Researcher: The target is a UspA domain-containing protein from an unclassified Micavibrio, perhaps one domain of it: MDEIERAEEKLMIKDGGVYLLVVDQSSEFKNALRTAAAYASSHNAHVALLEVIEEPGFQQWGAVEAQMIQEARKKSEEHLWDAAQLLYDIGCPYPSFYIEAGNSQEALLRVLDDDHDVRALVLAASPSSNPLISYFSGKGLSNLKVPLFIIPE
The binder is a nanobody, and its starting sequence is: QVQLVESGGGLVQAGGSLRLSCAASGFTSSVWRMEWYRQAPGKEREGVADIPIRGHGTRYADSVKGRFTISRDNAKNTVYLQMNSLKPEDTAVYYCNVEALGETGRNVNYWGQGTQVTVSA

A model of the two together, with the target as the first chain:
């Protein structure tokens, strides 16, 4: 007898918590992804990928804004799919996805404030262009409540 | 509202076959992958097979490789588990699990209520 089955939403967190990796377009990201997965596995931790979507400017309203937002989300999902496929192909556990909008620093801080299971933050080293590294090495240091791993190439 | 409809379980003799289905609906965002898990009496729930909705590849527990095949029909948001050469140790409740992006922007796992598979000797 077939009945409509109701899904239960359940987020399962391993004892080692969450290792949060911020997605970027740097050439260093793939190595950071593999390294985060290996380190998380050795600590019984779960990898989560944070994609931050650039918000449209406040001068863009209506149907144009809605289309731009939808296209940005679709592109972000493609980045996350590609990262997950990389981990899947090498036999790693499938990562969790976090999608946030707006400024990278503010979005990351919101995630860290809201998700007490995060045990580590992982960033790919981009020598010329990663503002999060500059932030956490400078004025943002007091906001860093978990270990930070910066993964070079 | 997210809904998972599992079907295809039942009683079968050893060596027989069953085909499980899981139809997913009500998602407001992308489904990343669909999985089958099982739980035998007195045991922990274990992964059986998974398939990403986009991309390629399938993965199987060692105990079912070569006997079970996971497949998908993306137009119907449905995943299938073809179970051949069934053994008594395959007796379990089989659960569909869907991983998708939730409304909070984080992906979550959604579980069906399960379908019983019983393999008699």
């Amino acid at each position: 007898m077939d009945e409509i089955e109701r899904a239960e939403e359940k987020l399962m967190i391993k004892d080692g918590g969450v290792y949060l990796l911020v997605v970027d377009q740097s050439s260093e990201f793939k190595n950071a992804l593999r390294t985060a997965a290996a380190y998380a596995s050795s600590h019984n931790a779960h990898v989560a990928l944070l994609e931050v979507i650039e918000e449209p400017g406040f001068q863009q309203w209506g149907a144009v804004e809605a289309q731009m937002i939808q296209e940005a989300r679709k592109k972000s999902e493609e980045h996350l799919w590609d990262a997950a496929q990389l981990l899947y192909d090498i036999g790693c556990p499938y990562p969790s996805f976090y999608i946030e909008a707006g400024n990278s620093q503010e979005a990351l801080l919101r995630v860290l404030d809201d998700d007490h299971d995060v045990r580590a933050l992982v960033l790919a080293a981009s020598p010329s262009s990663n503002p999060l590294i500059s932030y956490f090495s400078g004025k943002g240091l007091s906001n860093l409540k978990v270990p930070l791993f910066i993964i070079p190439e | 509202q997210v809904q998972l409809v599992e079907s295809g379980g039942g009683l079968v003799q050893a060596g027989g076959s069953l085909r499980l289905s899981c139809a997913a609906s009500g998602f407001t965002s992308s489904v990343w992958r669909m999985e089958w898990y099982r739980q035998a009496p007195g045991k922990e729930r274990e992964g059986v097979a998974d398939i990403p909705i986009r991309g390629h590849g399938t993965r199987y527990a060692d105990s079912v490789k070569g006997r079970f095949t996971i497949s998908r029909d993306n137009a119907k948001n449905t995943v299938y588990l073809q179970m051949n050469s069934l053994k008594p140790e395959d007796t379990a409740v089989y659960y569909c699990n869907v991983e998708a992006l939730g409304e909070t922007g984080r992906n979550v796992n959604y579980w069906g209520q399960g379908t019983q598979v019983t393999v008699s000797a």
Where does it sit?

Modeller: On a patch built from helix residues such as Glu77, Trp81, Gln85 and Tyr88, the strand from Ser96 to Glu100, and nearby loop residues including Cys92 and Tyr94. In the starting nanobody, Trp32 in CDR1 packs against Trp81, Tyr94 and Phe97. CDR2 works around Tyr88, with Asp50 and Arg59 hydrogen-bonding there, while CDR3 runs along the strand. Binder numbers simply count along the chain. Structures and binding effects here all come from computation, not experiment, so whether any design really binds is unknown.

Researcher: Start in CDR3, with Glu103→Ile alone. What happens?

Modeller: This design ranks far lower than the start, which remains the running best. Glu103 has no steady contact with the target to begin with, and the model finds no trustworthy placement for the Ile103 version. The contacts therefore don't explain the drop.

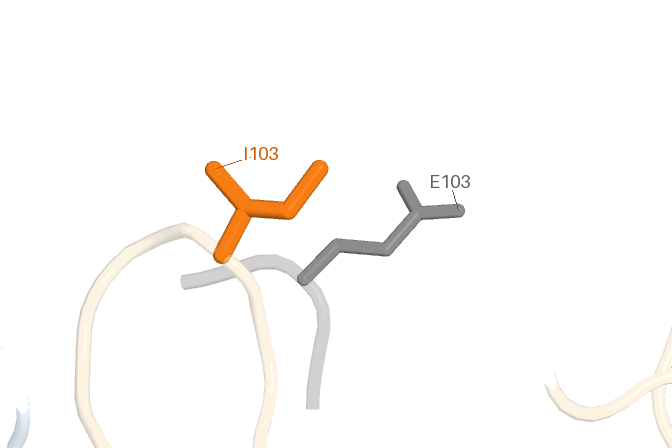
Glu103→Ile, with the old side chain gray and the new one orange, laid onto the earlier pose; no target residue, which would be blue, is close enough to be drawn. Each close-up shows one of several predicted models, with close polar atoms joined by dashes; only those that persist from model to model count as bonds in the text.

Researcher: In CDR2, what does Pro52→Leu do?

Modeller: It is far more likely to bind, by the model, and Leu52 is carried forward. Pro52 packs on the target's Tyr88; Leu52 reaches both Tyr88 and Tyr94. Arg106 also gains a salt bridge to Glu100, and Asp50 now packs on Tyr88. A likely reason is that leucine offers more greasy surface to the two tyrosines.

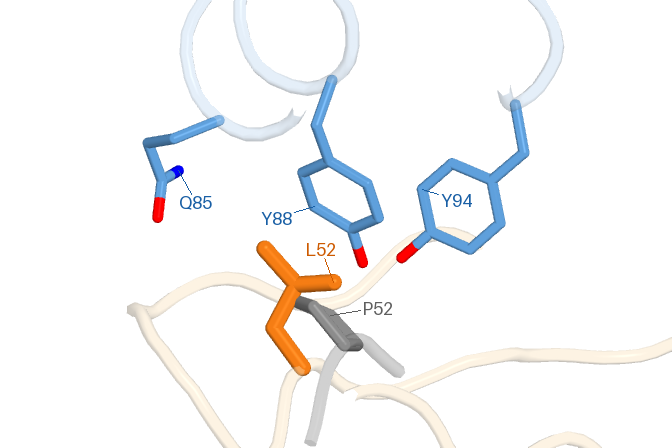
Pro52→Leu beside target residues Gln85, Tyr88 and Tyr94.

Researcher: Next, a four-part design: Ser29→Leu + Leu52→Met + Glu99→Ala + Arg106→Tyr.

Modeller: By the model, this one is far less likely to bind, so Leu52 and the rest of the running best stay. Met52 still packs on Tyr88 and Tyr94, and adds Gln85. Ala99 loses Glu99's packing on Tyr94, and Tyr106 gives up packing on Tyr98 and the salt bridge to Glu100, leaving only a faint touch on Phe97. Residue 29 has no steady contact either way. Losing Arg106's positive charge may hurt, but the four changes can't be separated.

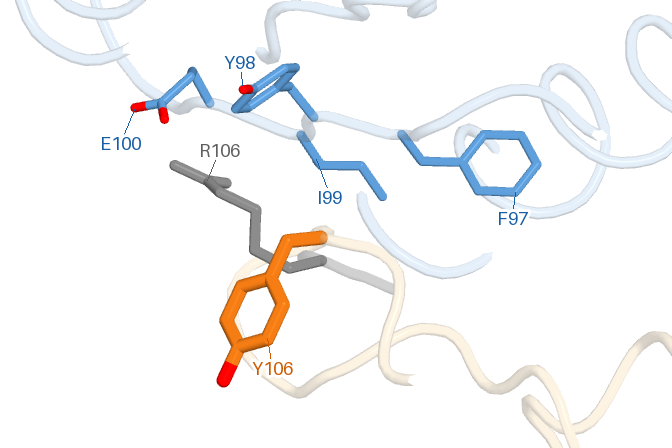
Arg106→Tyr near target residues Phe97, Tyr98, Ile99 and Glu100.

Researcher: And Asp50→Ser + Tyr110→Asp, in CDR2 and CDR3?

Modeller: Far lower in rank; the running best is unchanged. Asp50 hydrogen-bonds to Tyr88 through both backbone and side chain, and packs on it. Ser50 has no steady contact, and the whole pose shifts, costing Gly57 and Arg59 their backbone hydrogen bonds to Tyr88. Residue 110 lacks steady contact before and after. The smaller, uncharged serine is probably a poor stand-in for aspartate.

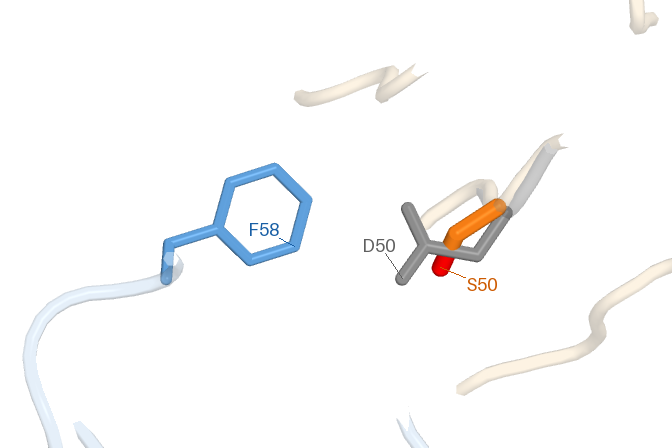
Asp50→Ser near target residue Phe58, with the old binder laid onto the new pose.

Researcher: What about two neighbours in CDR3, Leu101→Ile + Gly102→Ala?

Modeller: This pair ranks higher than the running best and replaces it, so Ile101 and Ala102 are carried forward. Leu101 packs on Glu77 and Ile99, whereas Ile101 packs on Phe97. Residue 102 keeps its backbone hydrogen bond to Arg73. Since Ser30 and Trp32 each lose a packing contact, on Trp81 and Tyr94, the contacts don't account for the gain, nor do they say which substitution matters.

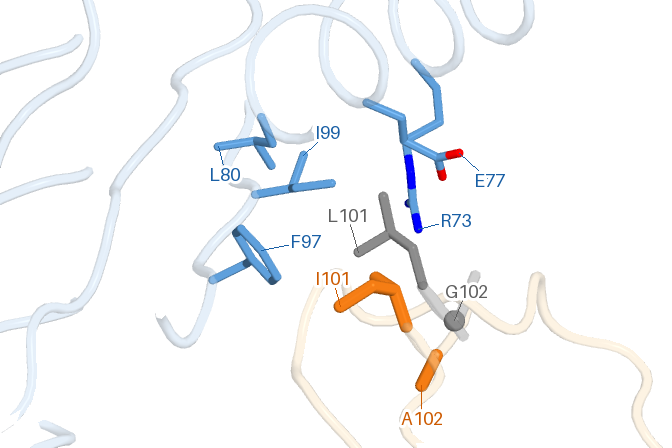
Leu101→Ile + Gly102→Ala near target residues Arg73, Glu77, Leu80, Phe97 and Ile99.

Researcher: Does Gly55→Lys in CDR2 change anything?

Modeller: It does: the design is less likely to bind, by the model, and Gly55 stays. Gly55 only grazes Gln85. Lys55 forms salt bridges with Glu78 and Asp82 and packs on Trp81, Asp82 and Gln85, yet Asp50 loses its packing on Tyr88 and His56 its packing on Gln85. More contacts come with a worse prediction, and the contact list doesn't resolve why.

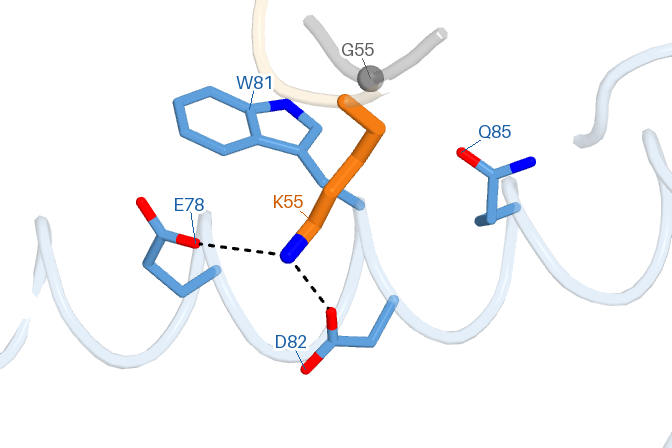
Gly55→Lys near target residues Glu78, Trp81, Asp82 and Gln85.

Researcher: Consider Leu52→Asn + Glu99→Asp + Glu103→Pro + Thr104→Asn.

Modeller: The prediction falls a long way, and none of the four is kept. Asn52 swaps packing on Tyr88 and Tyr94 for a hydrogen bond to Gln85. Asp99 has no steady contact here, whereas Glu99 packs on Tyr94. Pro103 retains the backbone hydrogen bond to Arg73, and residue 104 still only skims Ile99. The pose shifts too. Polar asparagine is plausibly a weaker partner for the tyrosines, though the bundle leaves blame shared.

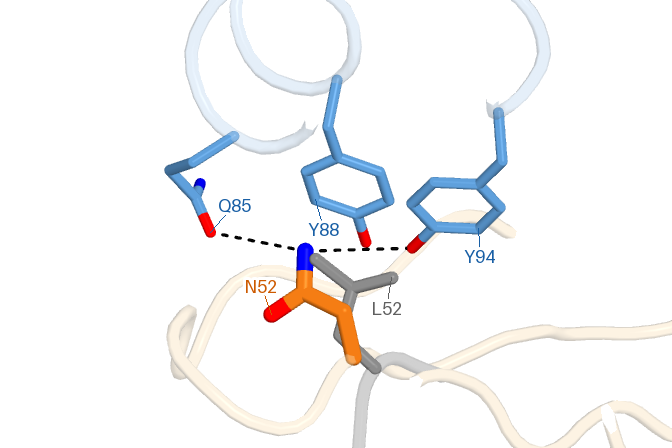
Leu52→Asn near target residues Gln85, Tyr88 and Tyr94.

Researcher: Then Gly55→Ala + Ile101→Leu?

Modeller: Far less likely to bind, by the model, so Gly55 and Ile101 remain. Ala55 grazes Gln85 just as glycine does. Leu101 keeps the packing on Phe97 and adds Glu77, while His56 loses its packing on Gln85. Nothing in these contacts explains so large a drop.

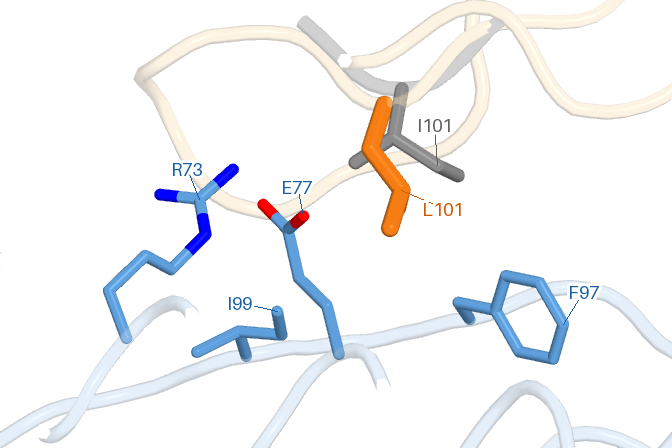
Ile101→Leu near target residues Arg73, Glu77, Phe97 and Ile99.

Researcher: Another set in CDR3: Glu103→Ala + Thr104→Ser + Asn107→Gly + Tyr110→Arg.

Modeller: It ranks lower, and the running best holds. Arg110 gains a salt bridge to Glu8, and Ala103 keeps the backbone hydrogen bond to Arg73. Ser104 skims Ile99 as threonine does. Asn107, however, packs on Ser96 and Phe97 and uses its side chain to hydrogen-bond Phe97's backbone; Gly107 has only a backbone-to-backbone bond there. Having no side chain to offer may be part of the cost.

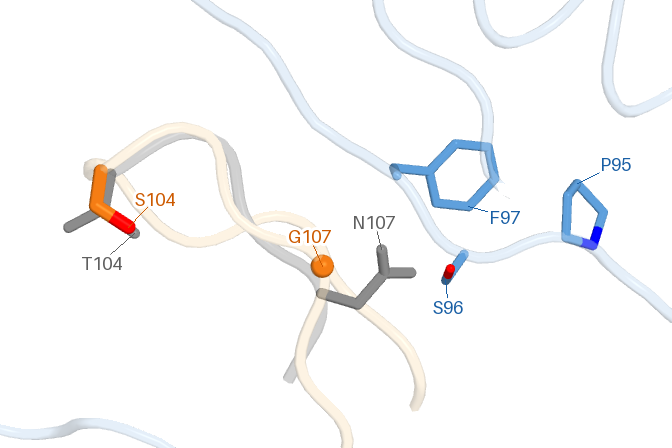
Asn107→Gly + Thr104→Ser near target residues Pro95, Ser96 and Phe97.

Researcher: How does Ala102→Asp + Gly105→Leu fare?

Modeller: Worse than the running best, which stays in place. Leu105 keeps Gly105's backbone hydrogen bond with Ile99 and adds packing on Arg73 and Ile99. Asp102 has no steady contact, and the backbone hydrogen bonds to Arg73 from residues 102 and 103 both vanish. Their loss may matter more than the added packing, but the pair is untested apart.

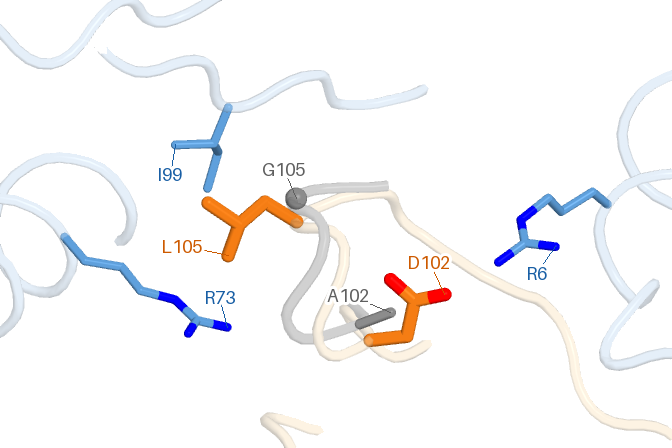
Gly105→Leu + Ala102→Asp near target residues Arg6, Arg73 and Ile99.

Researcher: Try a different pair, Thr104→Val + Gly105→Asp.

Modeller: Also less likely to bind, by the model; neither is adopted. Asp105 trades the backbone bond with Ile99 for a salt bridge to Lys10, and the pose shifts. Arg106 leaves Glu100 for Asp115 and Asp117, residues 102 and 103 lose their bonds to Arg73, and Val104 merely brushes Glu100. New charge pairs evidently don't offset whatever the shift costs.

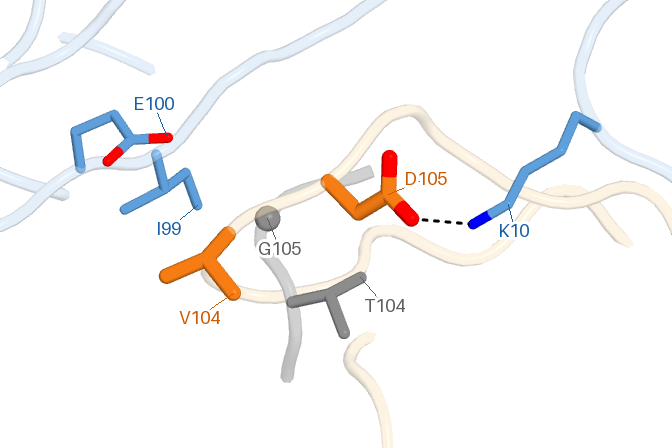
Gly105→Asp + Thr104→Val near target residues Lys10, Ile99 and Glu100, with the old binder laid onto the new pose.

Researcher: And Ile51→Thr + Gly55→Ser + Ile101→Asp + Arg106→Trp?

Modeller: That design ranks far lower and is dropped. The model can't place it reliably, so there are no new contacts to read. At stake are Ile101's packing on Phe97, Arg106's packing on Tyr98 and its salt bridge to Glu100; residues 51 and 55 make only faint contact. One possible reason is that Asp101 puts a charge where a greasy side chain meets Phe97.

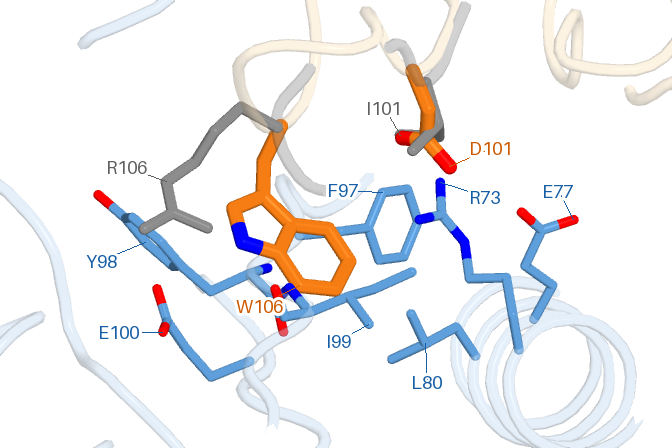
Arg106→Trp + Ile101→Asp, laid onto the earlier pose, near target residues Arg73, Glu77, Leu80, Phe97, Tyr98, Ile99 and Glu100.

Researcher: What of Asp50→Gln + Ile51→Leu + Glu99→Asp + Tyr110→Gly?

Modeller: Much less likely to bind, by the model, leaving the running best as it is. Again no dependable pose emerges. Asp50's bonds to Tyr88 and Glu99's packing on Tyr94 are the main contacts put at risk; Ile51 and Tyr110 have only slight ones. Gln50 lacks aspartate's charge, which may contribute.

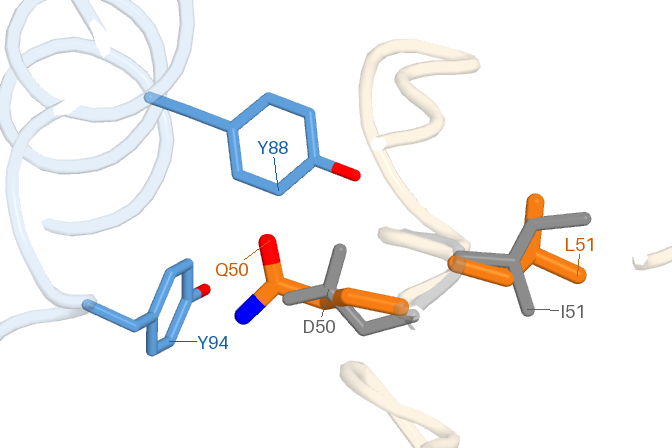
Asp50→Gln + Ile51→Leu, laid onto the earlier pose, near target residues Tyr88 and Tyr94.

Researcher: Now Leu52→Phe + Glu99→Asp + Gly105→Asn + Asn107→Asp.

Modeller: Another steep fall in rank, with nothing carried forward. All four positions touch the target in the running best: 52 and 99 at Tyr94, 105 at Ile99, 107 at Ser96 and Phe97. With no reliable placement for the variant, the contacts can't say which change is at fault.

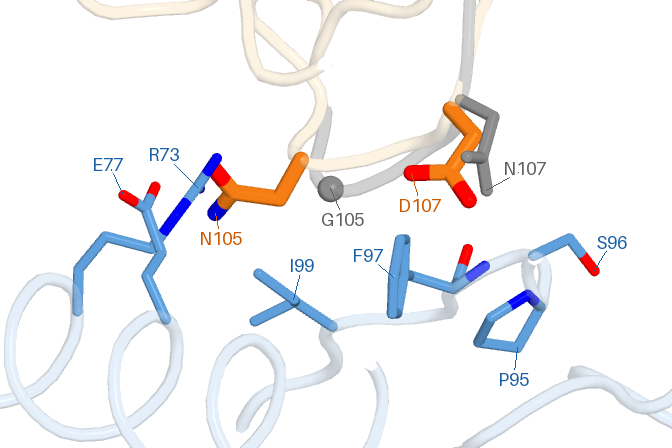
Asn107→Asp + Gly105→Asn, laid onto the earlier pose, near target residues Arg73, Glu77, Pro95, Ser96, Phe97 and Ile99.

Researcher: Staying in CDR3, what about Glu99→Asp + Ala100→Gly + Val108→Ala + Asn109→His?

Modeller: More likely to bind, by the model: all four substitutions enter the running best. Asp99 keeps the packing on Tyr94. Gly100 now lightly touches Phe97, Ala108 has no steady contact, and His109 grazes Glu8 as asparagine does. Elsewhere, Ile101 adds packing on Glu77 and Ile99, and Arg106 adds a salt bridge to Asp114. That extra pairing of opposite charges may help, but credit belongs to the group.

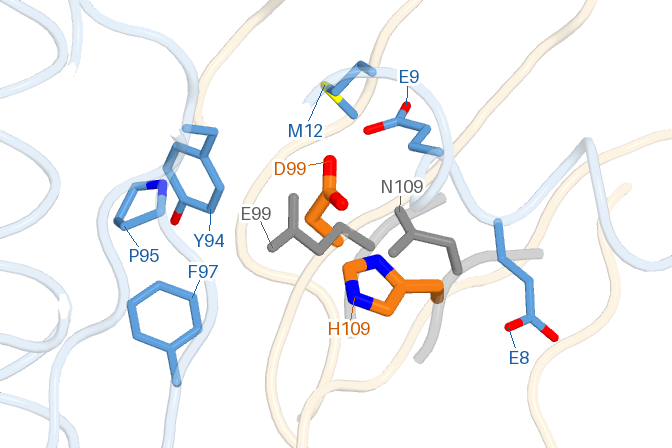
Asn109→His + Glu99→Asp near target residues Glu8, Glu9, Met12, Tyr94, Pro95 and Phe97.

Researcher: With those neighbours in place, what does Asp99→Glu do by itself?

Modeller: It ranks far lower, so Asp99 stays. Glu99 only skims Tyr94, Pro95 and Phe97, and the pose shifts. Trp32 loses packing on Glu77 and Leu80, and Asp50 loses its backbone hydrogen bond to Tyr88, though Ser30 gains a hydrogen bond to Glu77. Both side chains are acidic, so the longer reach of glutamate is the likelier problem in this loop.

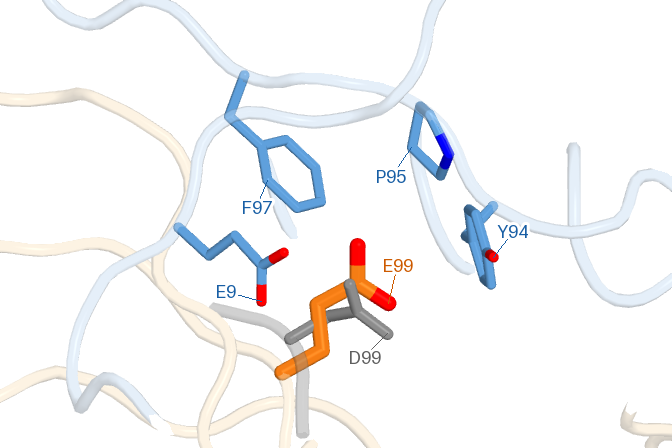
Asp99→Glu near target residues Glu9, Tyr94, Pro95 and Phe97.

Researcher: Which design stands at the end?

Modeller: The one with Leu52, Asp99, Gly100, Ile101, Ala102, Ala108 and His109, which ranks far higher than the start: QVQLVESGGGLVQAGGSLRLSCAASGFTSSVWRMEWYRQAPGKEREGVADILIRGHGTRYADSVKGRFTISRDNAKNTVYLQMNSLKPEDTAVYYCNVDGIAETGRNAHYWGQGTQVTVSA

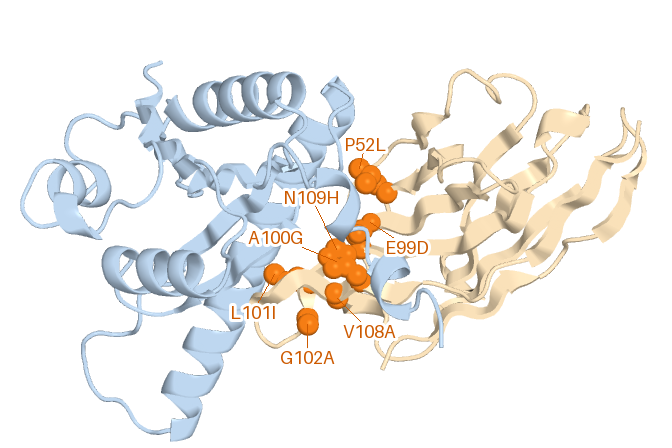
The whole final complex, with the target pale blue, the binder pale orange and the side chains that differ from the start shown as orange spheres.

Researcher: So what does this target want from a binder?

Modeller: The predictions favor a greasy side chain at 52 against Tyr88 and Tyr94. Leucine beats proline outright; methionine, asparagine and phenylalanine appear only in designs that fall. They favor keeping Asp50 on Tyr88, as serine and glutamine both come with large drops, and keeping Arg106, whose positive charge faces Glu100 and Asp114. Trp32 and Arg59 also carry much of the interface, though neither is varied.

In CDR3, Asp99 is preferred to glutamate once its new neighbours are present; in earlier bundles aspartate does not rescue the design. Ile101 suits the surface around Phe97, and Asn107 is worth keeping for its side-chain bond to the strand. Gly105 is best left alone, since leucine, aspartate and asparagine all sit in losing designs, as is Gly55, where even lysine's new salt bridges don't help. Glu103 is also safer kept: isoleucine alone is predicted to be far worse.

Most of these lessons come from combined substitutions, so they remain tentative. The broad warning is to avoid chasing extra contacts or charge pairs at the cost of the existing pose.